# Designing a nanobody against a bacterial DUF4258 domain-containing protein

Target sequence: MFQRRISMEDIRRVLETGEVIEEYPDDTPYPSRLILGWNGTKPLHVVIADNNEDKETIIITAYEPNQNEWESGFKRRKLE

Starting nanobody, numbered sequentially along the chain: QVQLQESGGGLVQPGGSLRLSCAASGSLSDYPVAGWYRQAPGKQREQVATIYINGSTAYADSVKGRFTISRDNAKNTVYLQMNSLKPEDTAVYYCNARRYDHMGRPTDSWGQGTQVTVSS

Co-folded model of the target and the binder:
């Protein structure tokens, strides 16, 4: 499930127009990707799994990245 | 992070059936990916069955058509129905649940495992 403040419409927009910022090709059973998109100035991250066998995109989670944990642009994590 | 406890393993003859249960100590609603893995002696742990929060499932080729995964979030339990068991299904079976933090990092929870032995 994704956070309550994020609508399915927002997620659909991220999937359509967003940027893949990380890929996890070795995730089992299906590879996954982290996608960055925007709702106005609000950054959104969506994690999906790619079921390439059935051509299905599985939405795993969605959240608004925190600027305290992410560098400007929300593509790279700050150090712990 | 939830604690996971498997049950339902045991000794069964070829062609038999077993139903594994994985009880979580807390809510599985925060764990969008859950599944079963197995490890036979001298082999690496392998994915057996996975269920995603949207209900999509994925199975290892060797168990397709014989095993069925399900989850009941109200009972915080994941099940594996194993039918038509074969000696090569002999392994320790582990329950897994995966959650994601607000940095997109996965965190896996694992059970201690339950032994399934298929022998005549």
């Amino acid at each position: 499930m994704f956070q309550r403040r994020i609508s399915m419409e927002d997620i659909r927009r991220v999937l359509e127009t967003g940027e893949v910022i990380e890929e996890y090709p070795d995730d089992t059973p299906y590879p996954s990707r982290l996608i960055l998109g925007w709702n106005g100035t609000k950054p959104l991250h969506v994690v999906i799994a790619d079921n390439n066998e059935d051509k299905e995109t599985i939405i795993i989670t969605a959240y608004e990245p925190n600027q305290n944990e992410w560098e400007s642009g929300f593509k790279r994590r700050k150090l712990e | 992070q939830v604690q996971l406890q498997e049950s339902g393993g045991g000794l069964v003859q070829p062609g038999g059936s077993l139903r594994l249960s994985c009880a979580a100590s807390g809510s599985l609603s925060d764990y969008p990916v859950a599944g079963w893995y197995r490890q036979a002696p001298g082999k690496q742990r392998e994915q057996v069955a996975t269920i995603y929060i949207n209900g999509s499932t994925a199975y290892a080729d060797s168990v397709k058509g014989r095993f069925t995964i399900s989850r009941d979030n109200a009972k915080n339990t994941v099940y594996l129905q194993m039918n038509s068991l074969k000696p090569e299904d002999t392994a320790v079976y582990y329950c897994n649940a995966r959650r994601y933090d607000h940095m997109g990092r996965p965190t896996d929870s694992w059970g201690q495992g339950t032994q399934v032995t298929v022998s005549s």

All structures and binding effects here are computed rather than measured.

## Design 1: V33I

Would you say V33I is a gain or a loss for binding?

Prediction: seemingly a gain. Position 33, in the binder's CDR1, rests against target I60 before and after, and isoleucine's extra carbon may fit that hydrophobic neighbour better. Elsewhere, the binder's CDR3 gains backbone hydrogen bonds to target Y24 and W70, while binder Q47 and S56 lose packing. This becomes the working design.

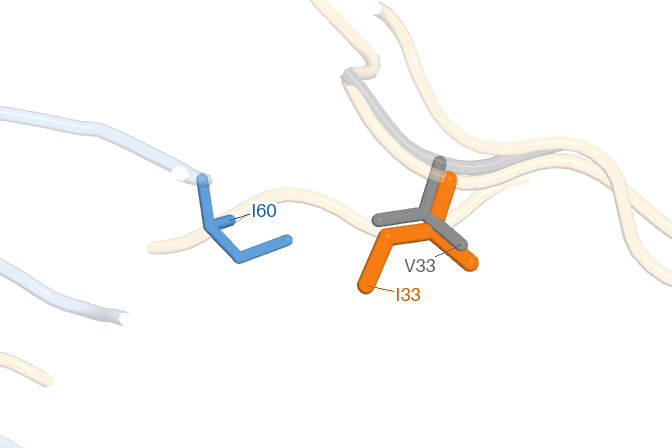
V33I beside target I60, with the old side chain gray, the new one orange and target residues blue. Dashes in these pictures mark polar contacts in a single prediction; some don't hold up in repeat predictions, and the text doesn't count them.

## Design 2: R98K

Does R98K leave the binder's affinity intact?

Prediction: no, affinity drops. Lysine keeps this CDR3 position's salt bridge to target D27, so charge alone does not explain the result. Binder Y100 gains a hydrogen bond, but binder Y52 and H102 lose packing on target A49 and Y63, perhaps reflecting a shifted fit. R98 stays.

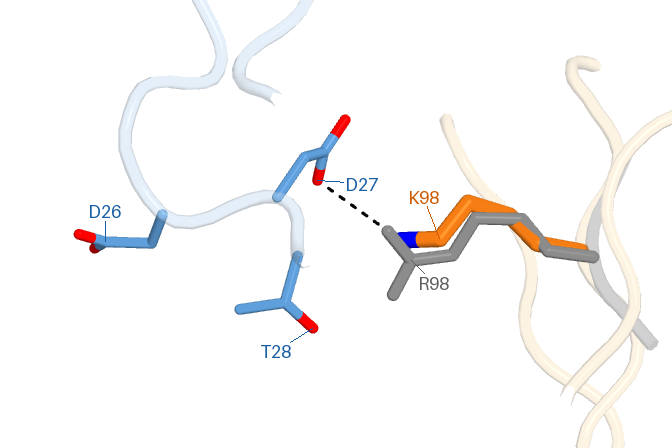
R98K with target D26, D27 and T28.

## Design 3: P32S

Does P32S sacrifice binding strength?

Prediction: yes, strength is sacrificed. Serine still touches target I60 from CDR1, but binder G104 loses its backbone hydrogen bond to target Y24. Proline's rigid, nonpolar ring may steady the loop and suit I60 better than a small polar side chain. P32 stays.

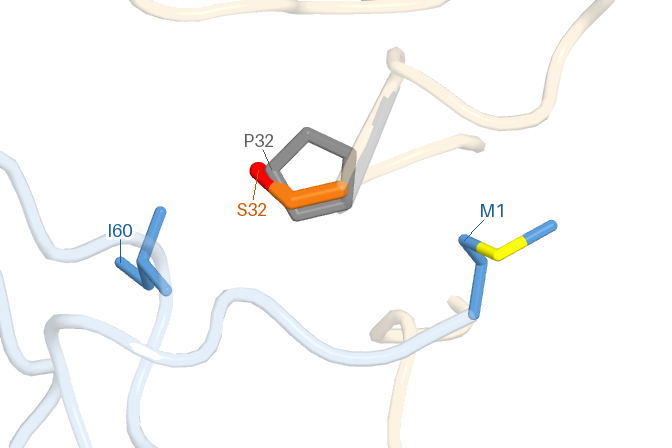
P32S with target M1 and I60.

## Design 4: S56R and M103L

Tighter or looser binding after S56R and M103L?

Prediction: tighter. In CDR2, serine's hydrogen bond to target E56 gives way to arginine's salt bridges with target D54 and E56, plus packing on I58. In CDR3, leucine keeps methionine's contacts with target E69 and R77 and adds the aromatic W70. Either mutation could be responsible, and both enter the working design.

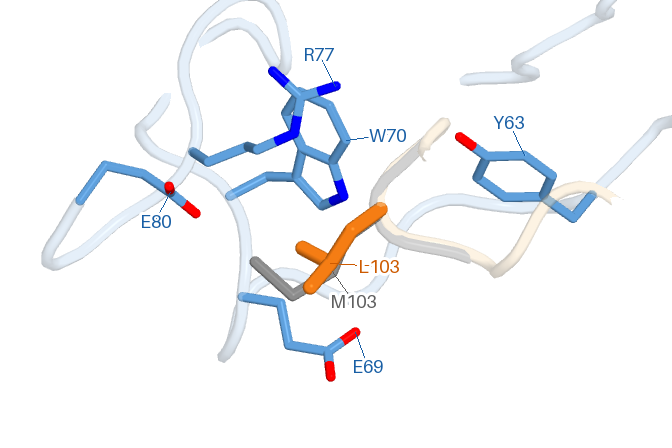
M103L among target Y63, E69, W70, R77 and E80.

## Design 5: S29W and G104V

Is the variant with S29W and G104V a stronger binder than the working design?

Prediction: no, much weaker. Tryptophan, at a CDR1 position with no lasting contact, only grazes target M1. In CDR3, glycine's backbone hydrogen bonds to target Y24 and Y63 vanish, and valine merely brushes target R77. Binder Y52, N54 and H102 also lose hydrogen bonds. Valine's branching near the backbone may distort the loop, though its effect is not isolated. Neither mutation is kept.

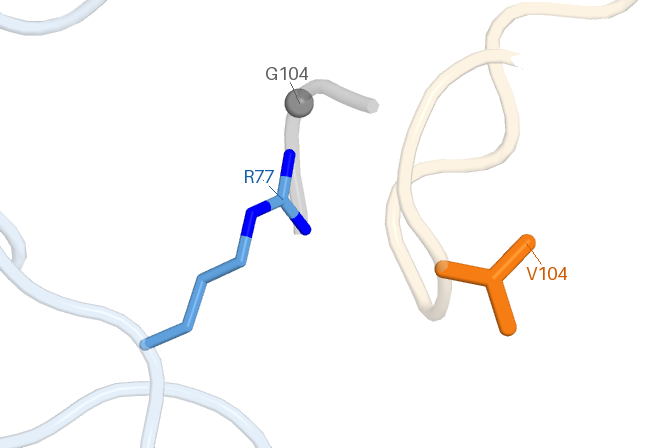
G104V near target R77, with the old binder laid onto the new pose.

## Design 6: Y52F and I53V

Is the effect of Y52F and I53V on affinity positive, negative or null?

Prediction: negative. In CDR2, phenylalanine still packs against target P29, Y30, I58 and I60, but loses A49 and, lacking a hydroxyl, the hydrogen bond to Y30's backbone. Binder N54 also lets go of target E56. Position 53 only skims the target with either side chain, making Y52F the likelier cause. Both are discarded.

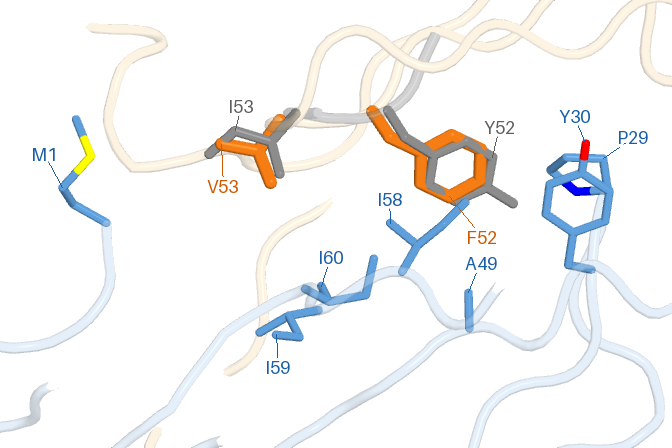
Y52F and I53V with target P29, Y30, A49 and I58 to I60.

## Design 7: I33P and R56L

In your view, do I33P and R56L amount to a gain or a loss for binding?

Prediction: seemingly a large loss. No reliable binding pose emerges, so the new contacts are unknown. Proline could bend the backbone where binder I33 meets target I60, and leucine cannot form arginine's salt bridges with target D54 and E56. The working design is unchanged.

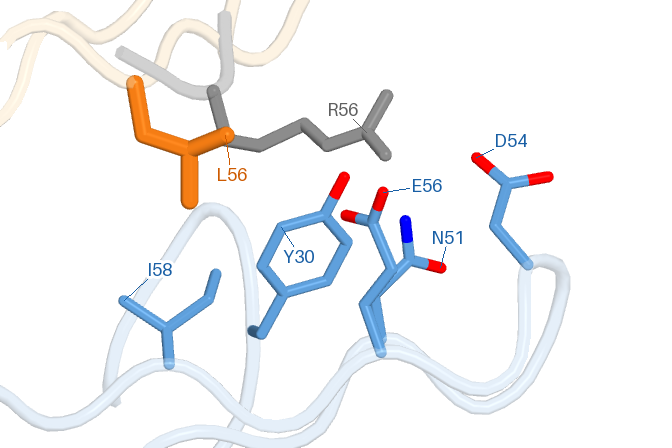
R56L with target Y30, D54, E56 and I58.

## Design 8: Y52F

Does Y52F on its own leave affinity intact?

Prediction: no, affinity drops. The contact with target A49 and the hydrogen bond to target Y30's backbone disappear again. Binder Y100 picks up target T61, but binder N54 and Y100 lose hydrogen bonds to target E56 and D27. The hydroxyl appears useful in this setting, and Y52 stays.

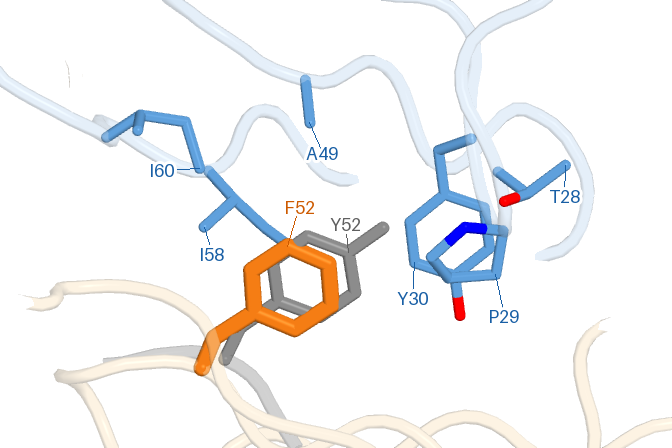
Y52F with target P29, Y30, A49, I58 and I60.

## Design 9: Y52L, T57V, R98Y and R105K

Do Y52L, T57V, R98Y and R105K sacrifice binding strength?

Prediction: yes, severely. The binder has no dependable placement. Leucine removes the CDR2 ring that covers the patch around target P29 and I58, and tyrosine removes the charge paired with target D27. T57V alters a marginal contact, while R105K keeps a positive charge for target E80. The causes cannot be separated, and none is kept.

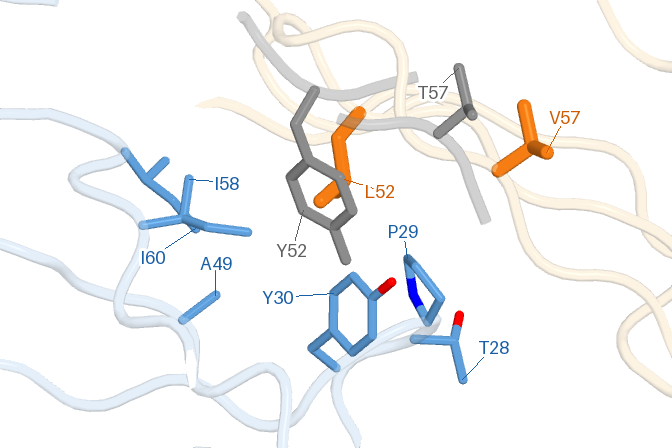
Y52L and T57V with target P29, Y30, I58 and I60.

## Design 10: S29A, N54F, Y100M and R105E

Tighter or looser binding after S29A, N54F, Y100M and R105E?

Prediction: far looser. The pose is uncertain, leaving only the old contacts as clues. Binder Y100 packs against target Y24, V47 and I60 and hydrogen-bonds to D27 and S32, a double role methionine is unlikely to fill. N54F removes a polar partner for target E56, and R105E turns a salt bridge with target E80 into possible repulsion. Binder S29 has no stable contact to lose. All are dropped.

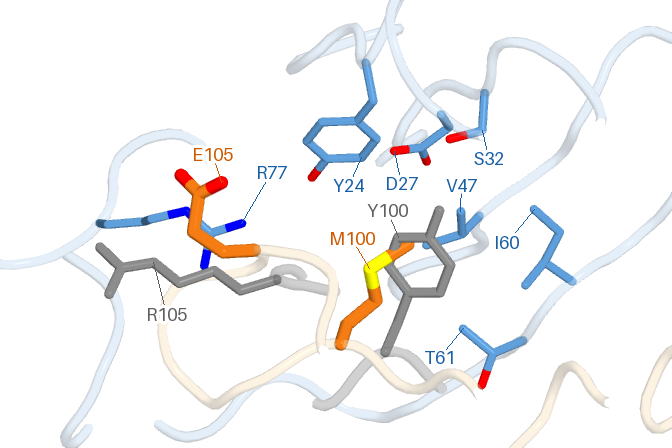
Y100M and R105E with target Y24, D27, V47, I60 and R77.

## Design 11: P32M, I53L, R98H and Y100T

Do P32M, I53L, R98H and Y100T make a stronger binder than the working design?

Prediction: no, a much weaker one. No trustworthy complex forms. Methionine gives up proline's rigidity beside target I60, histidine is a mostly uncharged partner for target D27, and threonine is probably too short to span tyrosine's contacts. I53L sits at the interface's edge. No single mutation can be blamed, and none carries forward.

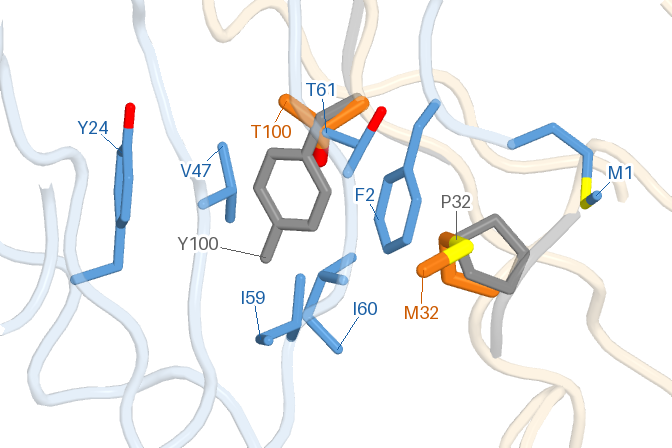
Y100T and P32M near target Y24, V47 and I60, with the variant laid onto the earlier design's pose.

## Design 12: D30E, A58Y, L103R and R105G

Is the combined effect of D30E, A58Y, L103R and R105G positive, negative or null?

Prediction: negative. In CDR3, arginine loses leucine's packing on target W70 and R77, and glycine forfeits the salt bridge to target E80. In CDR2, tyrosine keeps target P29 but loses Y30, despite being larger than alanine. D30E gives up only a faint touch on target M1. Binder I33 also leaves target I60, suggesting a broadly poorer fit. The working design stands.

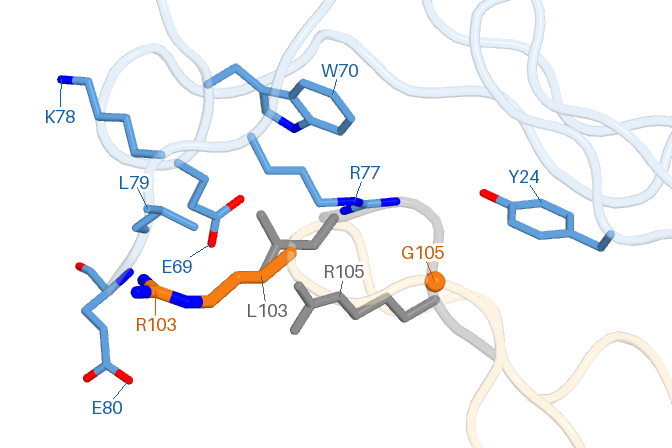
L103R and R105G with target E69, W70, R77 and E80.

## Design 13: I53L and Y100E

Would you call I53L with Y100E a gain or a loss for binding?

Prediction: seemingly a heavy loss. The binder finds no convincing pose. Glutamate would put a negative charge beside target D27 and the hydrophobic V47 and I60, where tyrosine's ring lies. That seems a likelier cause than the peripheral I53L, although neither is tested alone. Both are rejected.

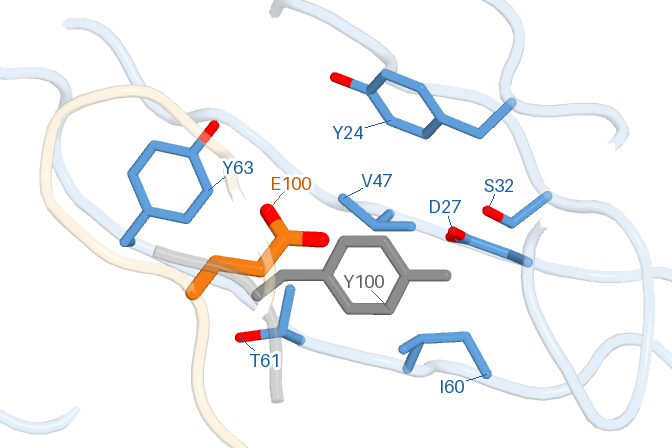
Y100E among target Y24, D27, S32, V47 and I60.

## Design 14: S29R, Y52L, N54L and R56G

Do S29R, Y52L, N54L and R56G leave affinity intact?

Prediction: no, affinity drops sharply. The binding geometry is unresolved. CDR2 simultaneously loses its ring against target P29 and Y30 and the side chains bonding to target D54 and E56, which may be too much to remove together. S29R adds charge at a position without steady contact. Nothing is retained.

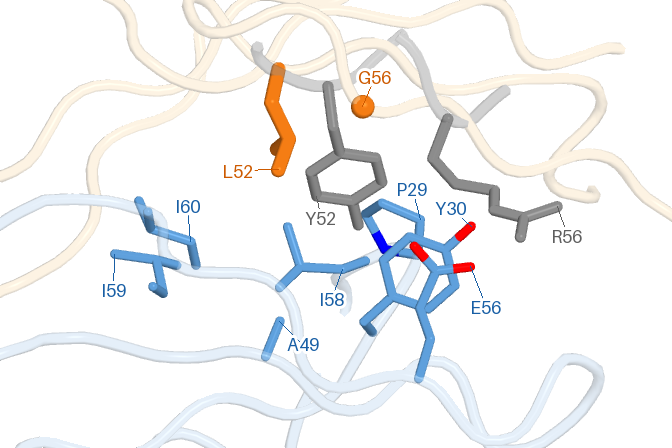
Y52L and R56G with target P29, Y30, E56, I58 and I60.

## Design 15: P32L and R56K

Do P32L and R56K sacrifice binding strength?

Prediction: yes, a great deal. Leucine keeps target I60 and adds T61, while lysine keeps the salt bridge to target E56 but not D54. These modest differences hardly explain the drop. However, binder Y52, N54 and Y100 all lose hydrogen bonds, and binder D61 approaches the like-charged target E53. As with P32S, losing proline may unsettle the fit. Neither mutation is kept.

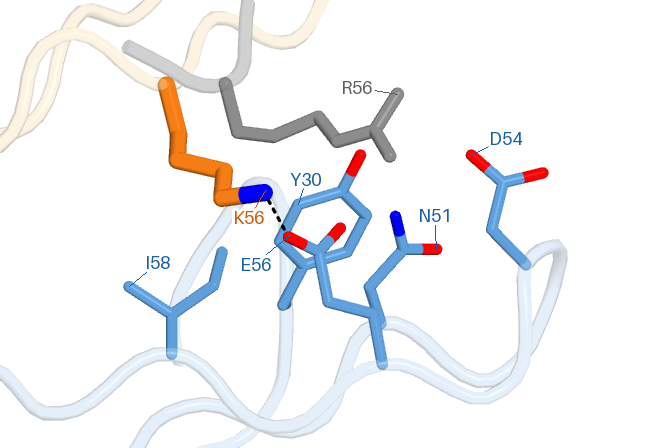
R56K with target Y30, D54, E56 and I58.

## Design 16: L28I, Y52F, H102R and G104Y

Tighter or looser binding after L28I, Y52F, H102R and G104Y?

Prediction: tighter. Where glycine offers only backbone hydrogen bonds, binder Y104 packs against target E22, E23, Y24, R33, L34 and V47. It hydrogen-bonds to target S32 and the backbones of S32 and R33, while its own backbone bonds to Y24 and R77. Binder R102 keeps histidine's contacts and adds hydrogen bonds to target Y63 and E64.

Position 28 still makes no lasting contact, and F52 again lacks the bond to target Y30. Binder N54 loses its bond to target E56, and binder R98 trades the D27 salt bridge for a hydrogen bond to target T28's backbone. The CDR3 gains plausibly outweigh these costs, though no mutation can claim sole credit. All four enter the working design.

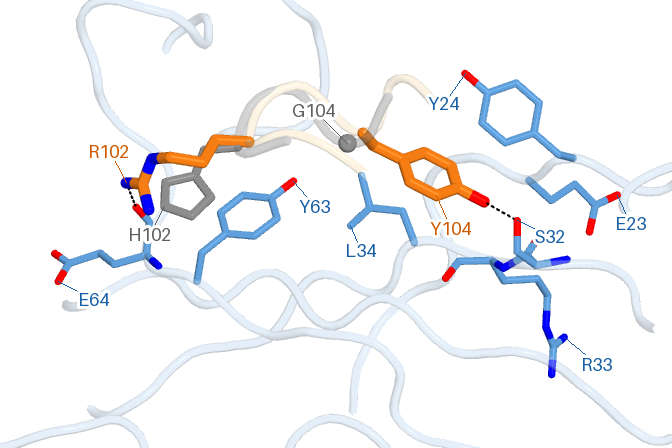
G104Y and H102R with target Y24, S32, R33, L34, Y63 and E64.

## Design 17: R56P

Is the R56P variant a stronger binder than the working design?

Prediction: no, roughly equivalent. Proline keeps the packing on target I58 but gives up the salt bridge to target E56. That charge pair therefore seems dispensable here, perhaps because water competes for it. R56 stays.

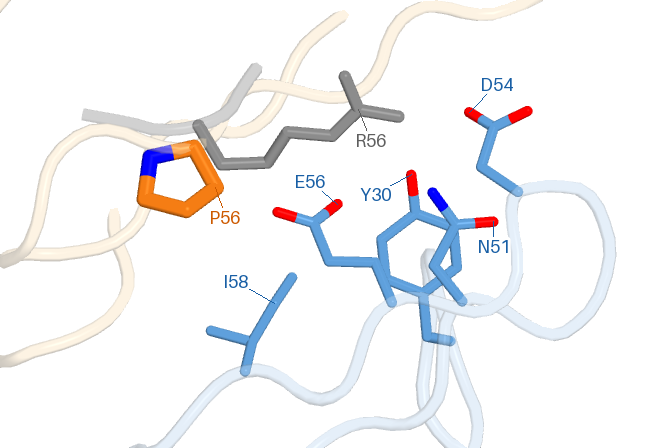
R56P with target D54, E56 and I58.

## Design 18: I53V, N54G, R56L and P106L

Is the effect of I53V, N54G, R56L and P106L positive, negative or null?

Prediction: strongly negative. Position 53 remains marginal, and glycine loses asparagine's light contacts. L56 keeps only target I58, much as the tolerated proline does. In CDR3, P106L gives up packing on target Y24 and just grazes D27. That loss, or extra flexibility from P106L and N54G, may explain the decline. None is adopted.

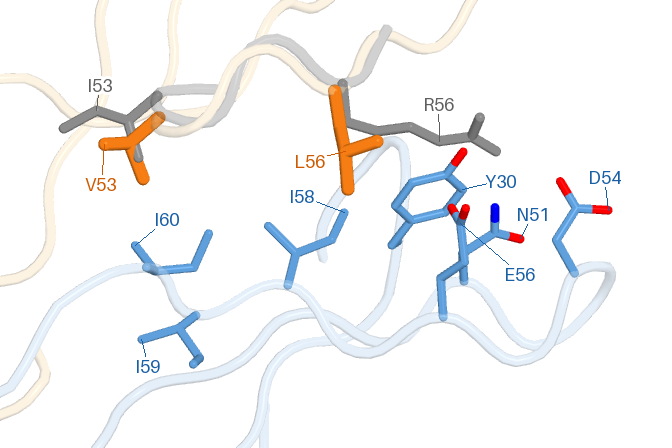
R56L and I53V with target E56, I58, I59 and I60.

## The resulting nanobody

Design 16 is the best overall, carrying L28I, V33I, Y52F, S56R, H102R, M103L and G104Y. It is predicted to bind far better than the start, with a confidently modelled interface.

Final sequence: QVQLQESGGGLVQPGGSLRLSCAASGSISDYPIAGWYRQAPGKQREQVATIFINGRTAYADSVKGRFTISRDNAKNTVYLQMNSLKPEDTAVYYCNARRYDRLYRPTDSWGQGTQVTVSS

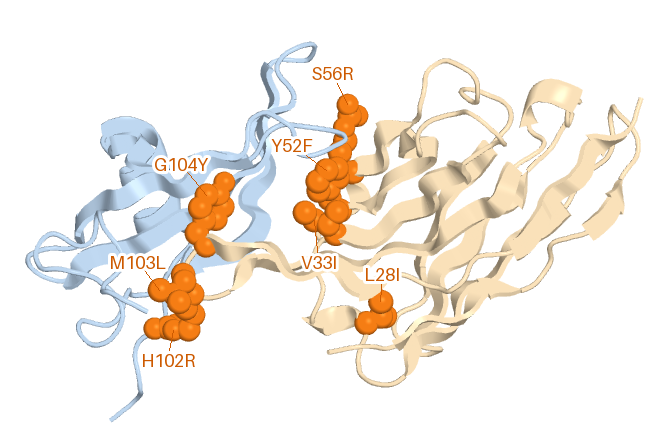
The final complex, with the target pale blue, the binder pale orange and side chains that differ from the start as orange spheres.

## What this target wants from a binder

The predictions favor hydrophobic cover for target I60, supplied by binder P32 and I33, and an aromatic ring at binder position 52 against target P29, Y30 and I58. Tyrosine beats phenylalanine there in the only direct comparison.

In CDR3, they favor tyrosines at 100 and 104, combining packing around target Y24 and V47 with hydrogen bonds. Binder R102 and L103 engage target Y63 and W70, and P106 rests on Y24, though these contributions are not isolated. Arginine is preferred to lysine at 98, and binder R105 pairs with target E80. Positive charge at binder position 56 appears optional in the final design.

The predictions argue against replacing binder P32, removing the ring at 52 or 100, putting valine at 104, or placing acidic side chains beside target D27 or E80. Most of these warnings come from combined mutations, so they are less certain than the single comparisons.